Design review of an antibody Fv against a pentapeptide repeat protein

The target is a pentapeptide repeat-containing protein from cyanobacteria (Cyanophyceae), and the sequence used may be one domain of it. The site consists mostly of loops, where hydrophobic side chains lie among aspartates, arginines and histidines.

Target sequence: MSYSVLDLVRDYAAGRRDFQGIELPQADLRGIHLAGADLRSADFRGANLAGANLRGCDLSFADFTGANLSGADLRGCLLFGSDFRGALLEGALLDHADYDAYTHFPAGFDPKAHRLHNISAGVSQ

Starting Fv: VH: QVQLQESGAGLVKPSETLSLTCGVAGGAILAYNRSWIRQPPGKGLEWIGEILRFGYIFYNPSLKSRVTISVDTSKSQFSLKLSSVTAADTAVYYCARTIEDDPGTGPFAYWGQGTLVTVSS VL: DIQMTQSPSILSASVGDRVTITCRASQSIDDWLAWYQQKPGKAPTLVIYDATTLHSGVPSRFSGTESGTEFTLTISSLQPDDFATYYCQQYFSYPYTFGQGTKLEIK

Predicted complex (target, then binder):
Amino acid sequence: MSYSVLDLVRDYAAGRRDFQGIELPQADLRGIHLAGADLRSADFRGANLAGANLRGCDLSFADFTGANLSGADLRGCLLFGSDFRGALLEGALLDHADYDAYTHFPAGFDPKAHRLHNISAGVSQ
Amino acid sequence: QVQLQESGAGLVKPSETLSLTCGVAGGAILAYNRSWIRQPPGKGLEWIGEILRFGYIFYNPSLKSRVTISVDTSKSQFSLKLSSVTAADTAVYYCARTIEDDPGTGPFAYWGQGTLVTVSS
Amino acid sequence: DIQMTQSPSILSASVGDRVTITCRASQSIDDWLAWYQQKPGKAPTLVIYDATTLHSGVPSRFSGTESGTEFTLTISSLQPDDFATYYCQQYFSYPYTFGQGTKLEIK
Repeated sequence: MSYSVLDLVRDYAAGRRDFQGIELPQADLRGIHLAGADLRSADFRGANLAGANLRGCDLSFADFTGANLSGADLRGCLLFGSDFRGALLEGALLDHADYDAYTHFPAGFDPKAHRLHNISAGVSQ
Repeated sequence: QVQLQESGAGLVKPSETLSLTCGVAGGAILAYNRSWIRQPPGKGLEWIGEILRFGYIFYNPSLKSRVTISVDTSKSQFSLKLSSVTAADTAVYYCARTIEDDPGTGPFAYWGQGTLVTVSS
Repeated sequence: DIQMTQSPSILSASVGDRVTITCRASQSIDDWLAWYQQKPGKAPTLVIYDATTLHSGVPSRFSGTESGTEFTLTISSLQPDDFATYYCQQYFSYPYTFGQGTKLEIK
């Protein structure tokens, strides 16, 4: 059976932090608490993550295309190669998150204005 | 309180590999960014490389061909290897950790005491 | 690479003096700048981060300013414990780079 939002909430509360590659497209994840989780390569296309606590997560290579991240806490995240095209980021906190040359942001989003750290200098991608 | 302790051989022969270990507290070693930084005697500081939270590793391009940083989570140790050393690699070597307030990019709030490594023929 | 240029290289001063050390970045680094103090034979210690924020436990006589790519560290009334070498460091982008240092000496 597919991995559900309820499975995610249960497993996180039980102390699990490795959630690489989970598939939750279009899921209702409003206000979910996943701080410090490894969410590399997760599929969150079109998901509703408004107000989610994702502080300090590894979101590298995750797909957030079309997702709602309004008011989400993304501070200190790793965003290498993640895709935010078409995502809503109004009110999101992004301070000290790390991105690279392969991270895709919504049209008109300026990562420098949101205090994101570009780690591409001195790194081969 | 965060404690960092560098250890390793203080004398290394030219062309050999310098190898250092930094012992850190607990099993949270990959929860913070950690760096190796060196200082030749009487000179300034040079950043060698950093292991990020979750284990991503980045090197100073000036040293990239000769440096390896690694972590052993079971021993709470983070290590530096620098190959093909010369007298120019003689320095005090420090391990350091970023400030606690934000797990992301930040300044180095915690430093080890440093260990002198001398490269001599 | 982002070059960090400190001035002066050596600063002679007396206890009670107000001193200012300057650090200039070769490009914009926002406020991602730290100041460290280092005494002989010791590791650096963090004084200021994010250009102006005093690290916990650092005396209030230390302050930092930012104007464009120019950053300053000021000690308002120099104490005997403040004679040391000071380094700025940017953490805006890799490789992280340090200024060459300013040695603050007794006059």

Nothing here has been assayed, so all structures and effects on binding are a model's predictions. Binder residues carry H: for the heavy chain or L: for the light chain, and target residues have no prefix. Numbering runs sequentially along each chain and follows no antibody scheme.

At the start, CDR-H2 covers the surface around Asp58, Leu78 and Phe80. CDR-H3 meets His96, Asp98 and His117, while the light chain lies along the stretch from Arg115 to Ile119. Each round is compared with the current lead, initially the starting Fv.

Round 1 makes H:G106K in CDR-H3, and predicted affinity is higher. The glycine has no lasting contact with the target, whereas the lysine hydrogen bonds to His96 and rests against it. H:Pro103 also meets Gly56, while H:Asp102 stops packing against His96. The added reach of a long polar side chain probably helps, and the mutation is carried forward.

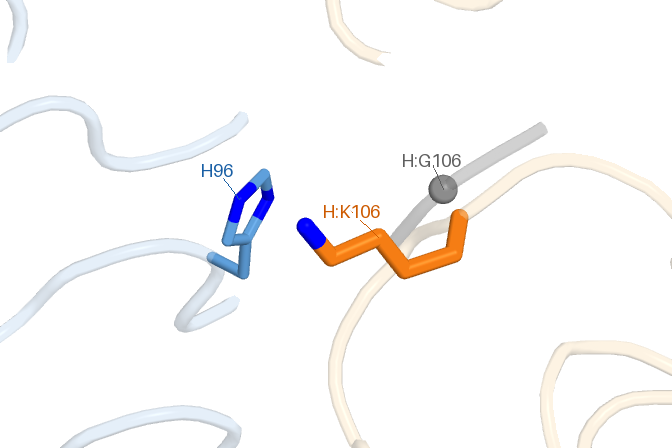
H:G106K beside His96, with the old side chain in gray, the new one in orange and the target in blue. Only one of the repeated predictions is pictured each time, with dashes for its possible hydrogen bonds; a bond that most other predictions lack is treated as absent in the text.

Round 2 tries L:Y94W in CDR-L3, which the calculation disfavors. Tyrosine lies against Ile119 and Val123, but tryptophan keeps only Ile119. H:Thr105 also loses its hydrogen bonds to Asp98 and His117, as H:Lys106 takes up contact with those residues. The larger ring appears to fit this spot less well, and the tyrosine stays.

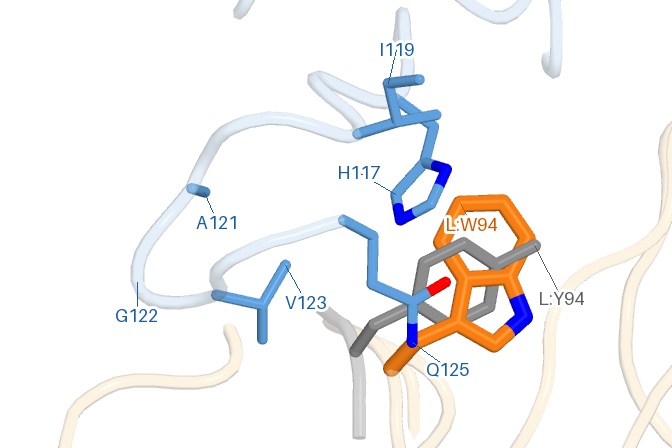
L:Y94W with nearby His117, Ile119 and Val123.

In round 3, H:F54H in CDR-H2 is predicted to be very damaging. Phenylalanine spreads across Ala37, Asp38, Cys57, Asp58 and Leu78. Histidine hydrogen bonds to Asp58 and reaches Arg40, but gives up Ala37, Cys57 and Leu78, and neighboring H:Arg53 loses its salt bridge to Asp98. A new polar contact seems a poor exchange for broad nonpolar packing.

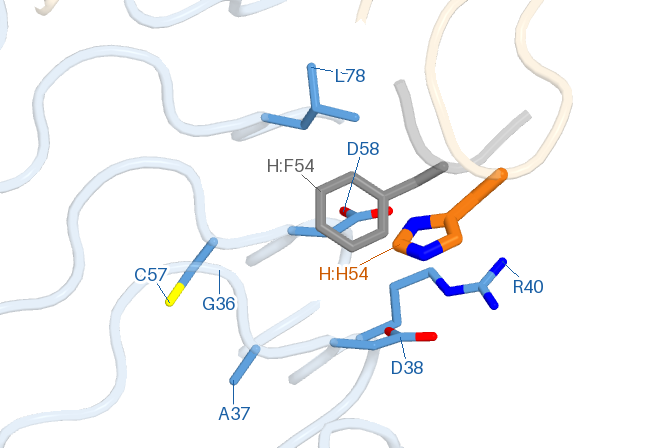
H:F54H among Ala37, Asp38, Arg40, Cys57, Asp58 and Leu78.

Round 4 combines H:T105A + L:F92D, and the calculation favors the pair. In CDR-H3, alanine surrenders the threonine's hydrogen bonds to His96, Asp98 and His117 and only grazes His96, but H:Asp102 now packs against His96 and hydrogen bonds to it. In CDR-L3, the bond to His117 comes from the binder's backbone and survives the change to aspartate. A smaller residue may let CDR-H3 settle better, or an acid may suit the region near Arg115, but neither mutation can be credited alone. Both enter the current lead.

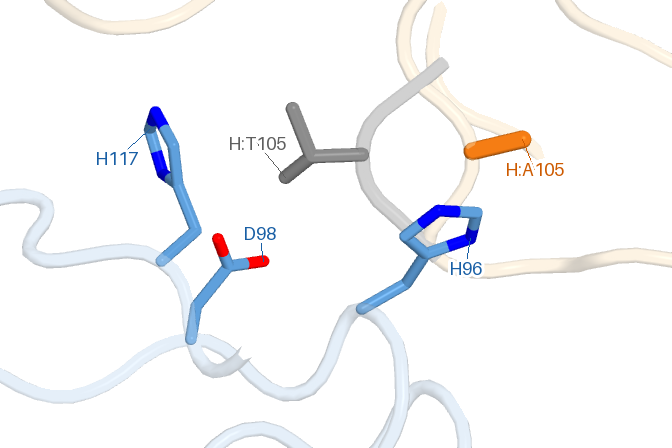
H:T105A near His96, Asp98 and His117.

With H:P103L + L:W32T in round 5, predicted affinity is much lower. The CDR-L1 tryptophan covers Arg115, Leu116 and His117, and threonine keeps none of those contacts. In CDR-H3, leucine replaces the proline's packing against Gly56 with glancing contacts, and H:Arg53 loses its bond to the Cys77 backbone. Removing the broad indole surface is a plausible cause, though the proline change may contribute.

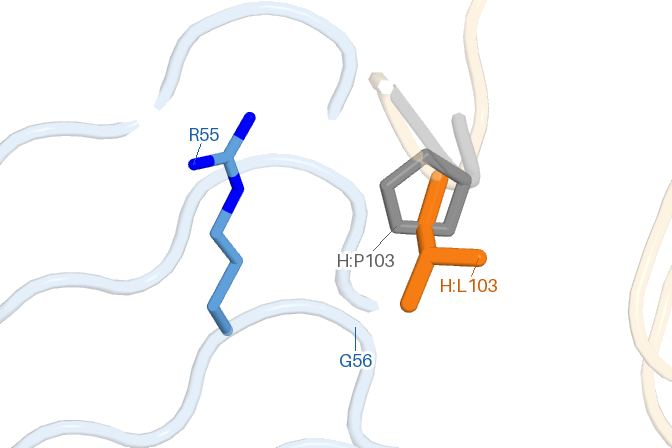
H:P103L next to Arg55 and Gly56.

Round 6 changes adjacent CDR-H3 residues with H:P103R + H:G104T and is strongly disfavored by the calculation. Arginine still lies against Gly56, and threonine goes beyond the glycine's faint contacts, meeting Arg75 and Gly76 and bonding to His96 through its own backbone. However, H:Arg53 loses its links to Cys77 and Asp98, and H:Phe54 leaves Gly56. Replacing the proline and glycine may reshape the loop at the expense of CDR-H2.

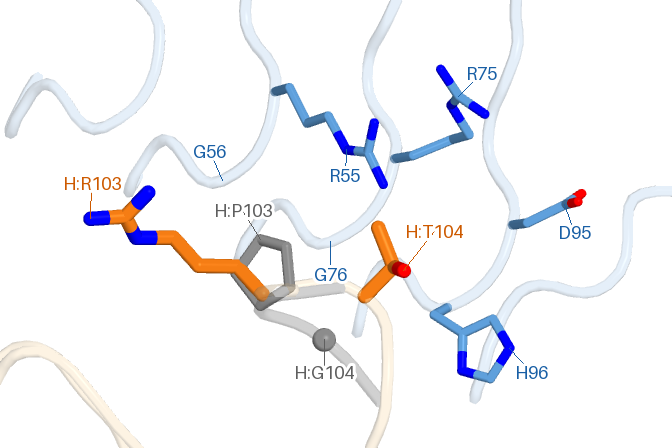
H:P103R + H:G104T with Gly56, Arg75, Gly76 and His96.

Round 7 brings H:P103N + L:Y94K, predicted to be damaging. Asparagine trades the proline's Gly56 contact for a backbone hydrogen bond to His96, while lysine merely brushes Ile119 and Ala121 where tyrosine had rested on Ile119. H:Arg53 shifts toward Gly56 and away from Cys77, Leu78 and Asp98. A new salt bridge between H:Glu100 and Arg55 apparently does not cover these losses.

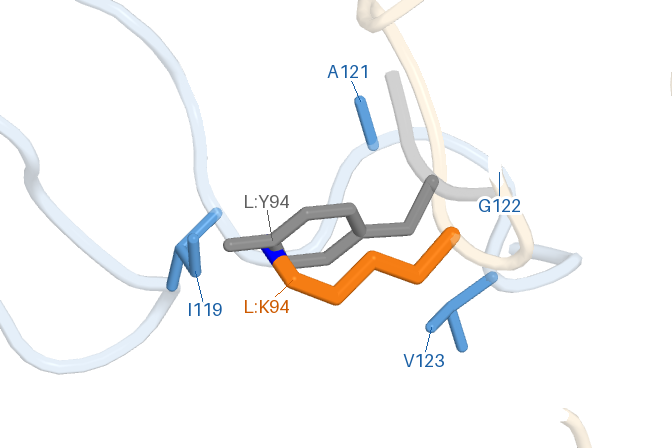
L:Y94K alongside Ile119, Ala121, Gly122 and Val123.

In round 8, H:R53T in CDR-H2 lowers predicted affinity sharply. Arginine hydrogen bonds to the backbone of Gly76 and Cys77, lies along Leu78 and forms a salt bridge with Asp98. Threonine, short and uncharged, retains only a faint touch on Leu78. Because the mutation comes alone, it supports the idea that disturbing this arginine contributes to the earlier setbacks.

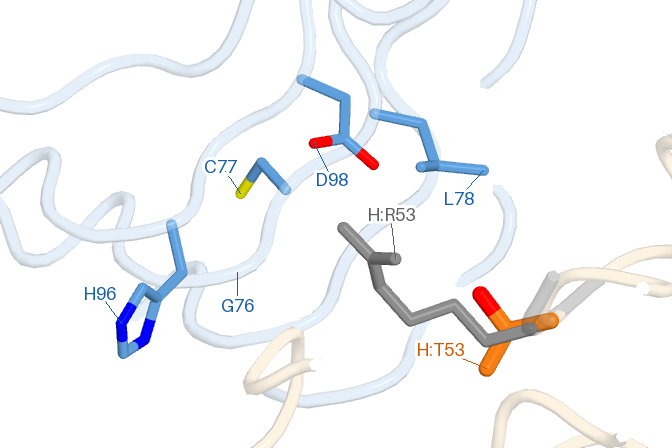
H:R53T facing Gly76, Cys77, Leu78 and Asp98.

Round 9 pairs H:F54K + L:D92I, and the calculation strongly disfavors it. Lysine bonds to the Gly36 backbone and keeps Leu78, but loses the rest of the ring's packing and forms no salt bridge with Asp38 or Asp58. Isoleucine preserves the backbone bond to His117, although neighboring L:Tyr91 loses its own. Given round 3, the missing phenylalanine is the likelier cause.

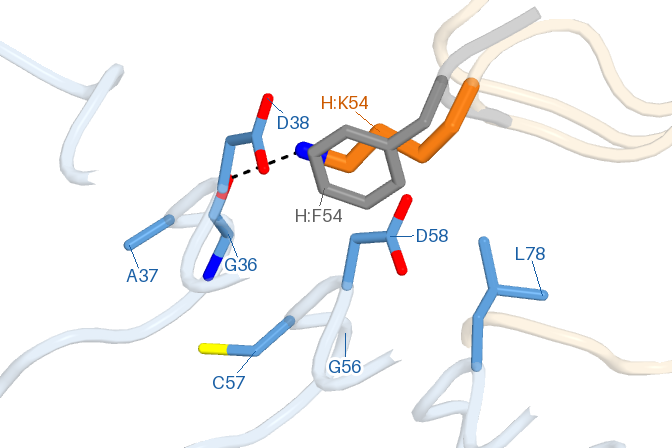
H:F54K with Gly36, Asp38, Asp58 and Leu78.

Round 10 introduces H:P107G in CDR-H3, which is predicted to be advantageous. Neither residue makes a persistent contact with the target, so local contacts do not explain the result. A salt bridge does appear elsewhere, between L:Asp30 and Lys112, perhaps because a more flexible loop lets the Fv sit differently. The glycine joins the current lead.

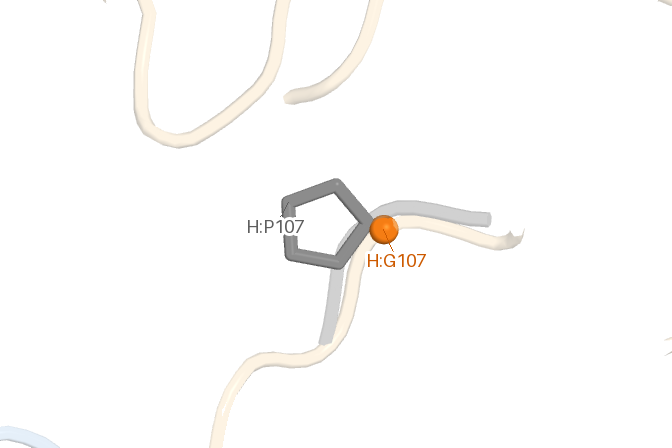
H:P107G, with no target residue close enough to be drawn.

Round 11 tests H:L52G in CDR-H2, and predicted affinity falls a long way. Leucine sits against Phe80, and glycine has no side chain to replace that hydrophobic contact. The salt bridge from H:Arg53 to Asp98 also disappears, along with the packing of H:Phe58 against Ile119 and H:Asp102 against His96. The leucine probably both covers Phe80 and helps position its neighbors.

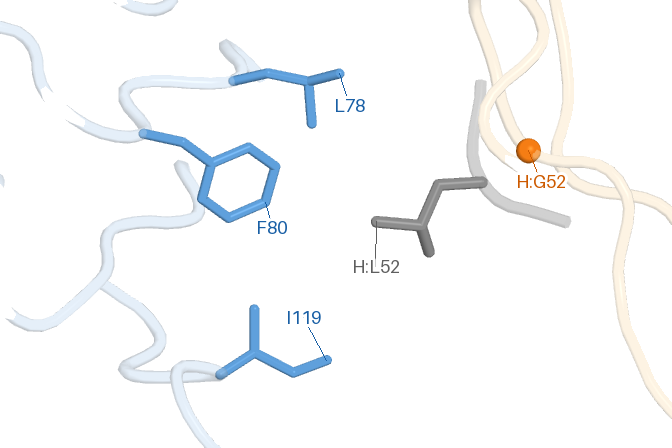
H:L52G near Leu78, Phe80 and Ile119.

In round 12, H:A105D + L:L33F is disfavored by the calculation. In the current lead the alanine rests against His96, which aspartate hardly reaches, and H:Asp102 loses its hold on that histidine too. Position 33 in CDR-L1 makes no stable target contact as leucine or phenylalanine. Another charge in an already acidic CDR-H3 could be responsible, as could extra bulk within the light chain.

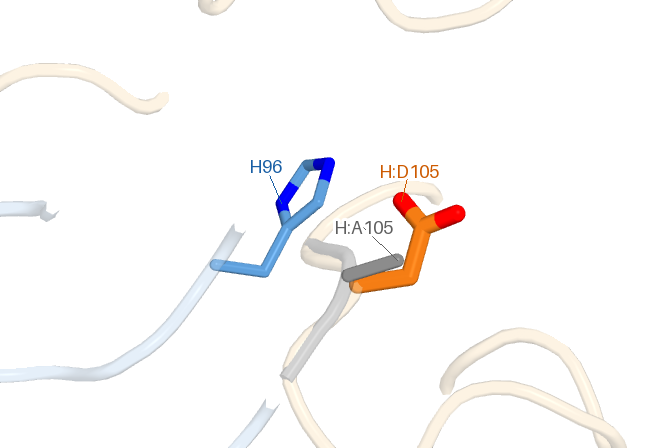
H:A105D beside His96.

Round 13 makes H:A105L, which is predicted to be tolerated, with essentially no change in affinity. Leucine lies against His96 just as alanine does, and the other contacts hold. There seems to be room for a larger nonpolar side chain but no reward for it, so the current lead keeps alanine.

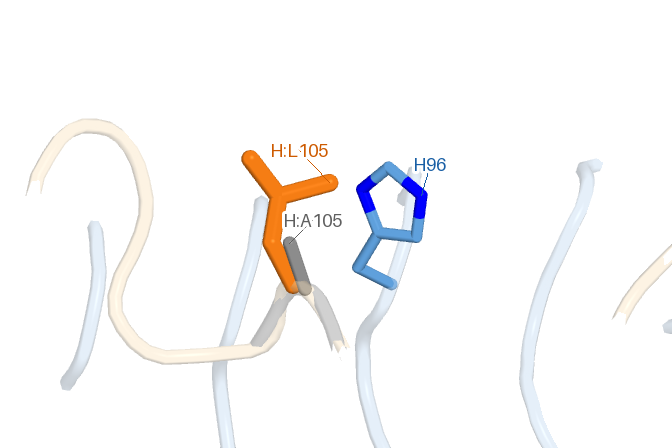
H:A105L next to His96.

Round 14 applies H:F54N + L:D31Y, and predicted affinity is far lower. Asparagine keeps only Leu78 from the phenylalanine's footprint, and H:Tyr56 loses its hydrogen bonds to Asp58 and Ser60. In CDR-L1, tyrosine replaces the aspartate's salt bridge to Arg115 with a hydrogen bond and packing. H:Asp102 gains a salt bridge to Arg55. The outcome fits a need for the phenyl ring, although the lost light-chain charge may also matter.

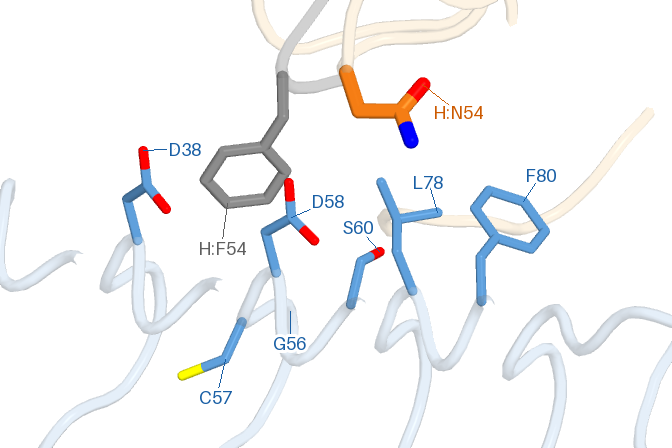
H:F54N among Asp38, Cys57, Asp58, Ser60 and Leu78.

In round 15, H:G104Y in CDR-H3 is predicted to be damaging. Glycine only skims Gly76 and His96, whereas tyrosine packs against Gly56 and Gly76. In exchange, H:Asp101 loses its backbone bond to Arg55 and H:Asp102 lets go of His96. As in round 6, a side chain here adds local contacts while others vanish, suggesting that glycine permits a useful loop shape.

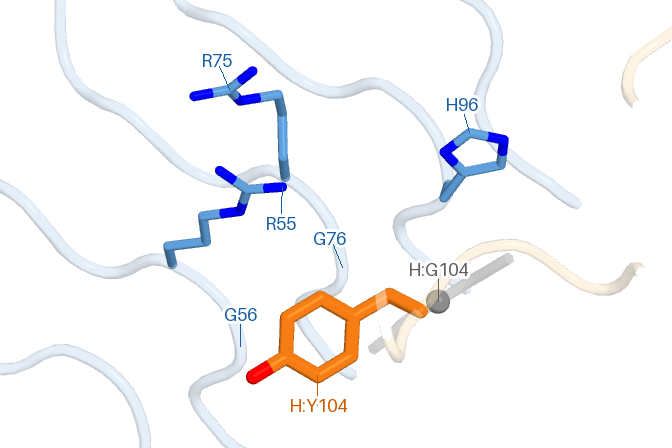
H:G104Y with Arg55, Gly56, Gly76 and His96.

The best design overall is the lead from round 10, carrying H:T105A + H:G106K + H:P107G + L:F92D. The calculation favors it strongly over the start, and its interface is predicted with confidence. In this model H:Lys106 forms a salt bridge with Asp98 and lies against His117, both former partners of H:Thr105.

Final Fv: VH: QVQLQESGAGLVKPSETLSLTCGVAGGAILAYNRSWIRQPPGKGLEWIGEILRFGYIFYNPSLKSRVTISVDTSKSQFSLKLSSVTAADTAVYYCARTIEDDPGAKGFAYWGQGTLVTVSS VL: DIQMTQSPSILSASVGDRVTITCRASQSIDDWLAWYQQKPGKAPTLVIYDATTLHSGVPSRFSGTESGTEFTLTISSLQPDDFATYYCQQYDSYPYTFGQGTKLEIK

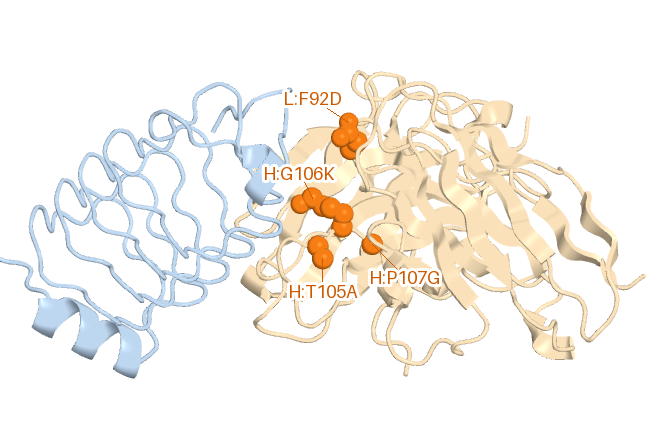
The whole final complex, with the target in pale blue, the binder in pale orange and side chains that differ from the start as orange spheres.

For this target, the predictions favor an interface built on CDR-H2. That means a hydrophobic H:Leu52 against Phe80, a long, positive H:Arg53 reaching Asp98 and the Gly76 and Cys77 backbone, and a nonpolar aromatic H:Phe54 spanning Ala37, Cys57 and Leu78. Single mutations at each sharply lower predicted affinity. H:Tyr56 adds hydrogen bonds to Asp58 and Ser60, though its importance is untested. On the light chain, the predictions prefer L:Tyr94 to tryptophan against Ile119. They also appear to favor the broad ring of L:Trp32 and the charge of L:Asp31 at Arg115, on the evidence of paired mutations only.

CDR-H3 offers the most room for predicted gains, with lysine favored at 106, glycine at 107, and alanine or leucine equally acceptable at 105. Every variant that replaces H:Pro103 or H:Gly104 is disfavored, as is the one with an acid at 105, although among these only H:G104Y is tested alone. Above all, the predictions argue against trading broad aromatic packing for isolated polar bonds, and against adding CDR-H3 contacts that displace H:Arg53 or loosen the hold on His96.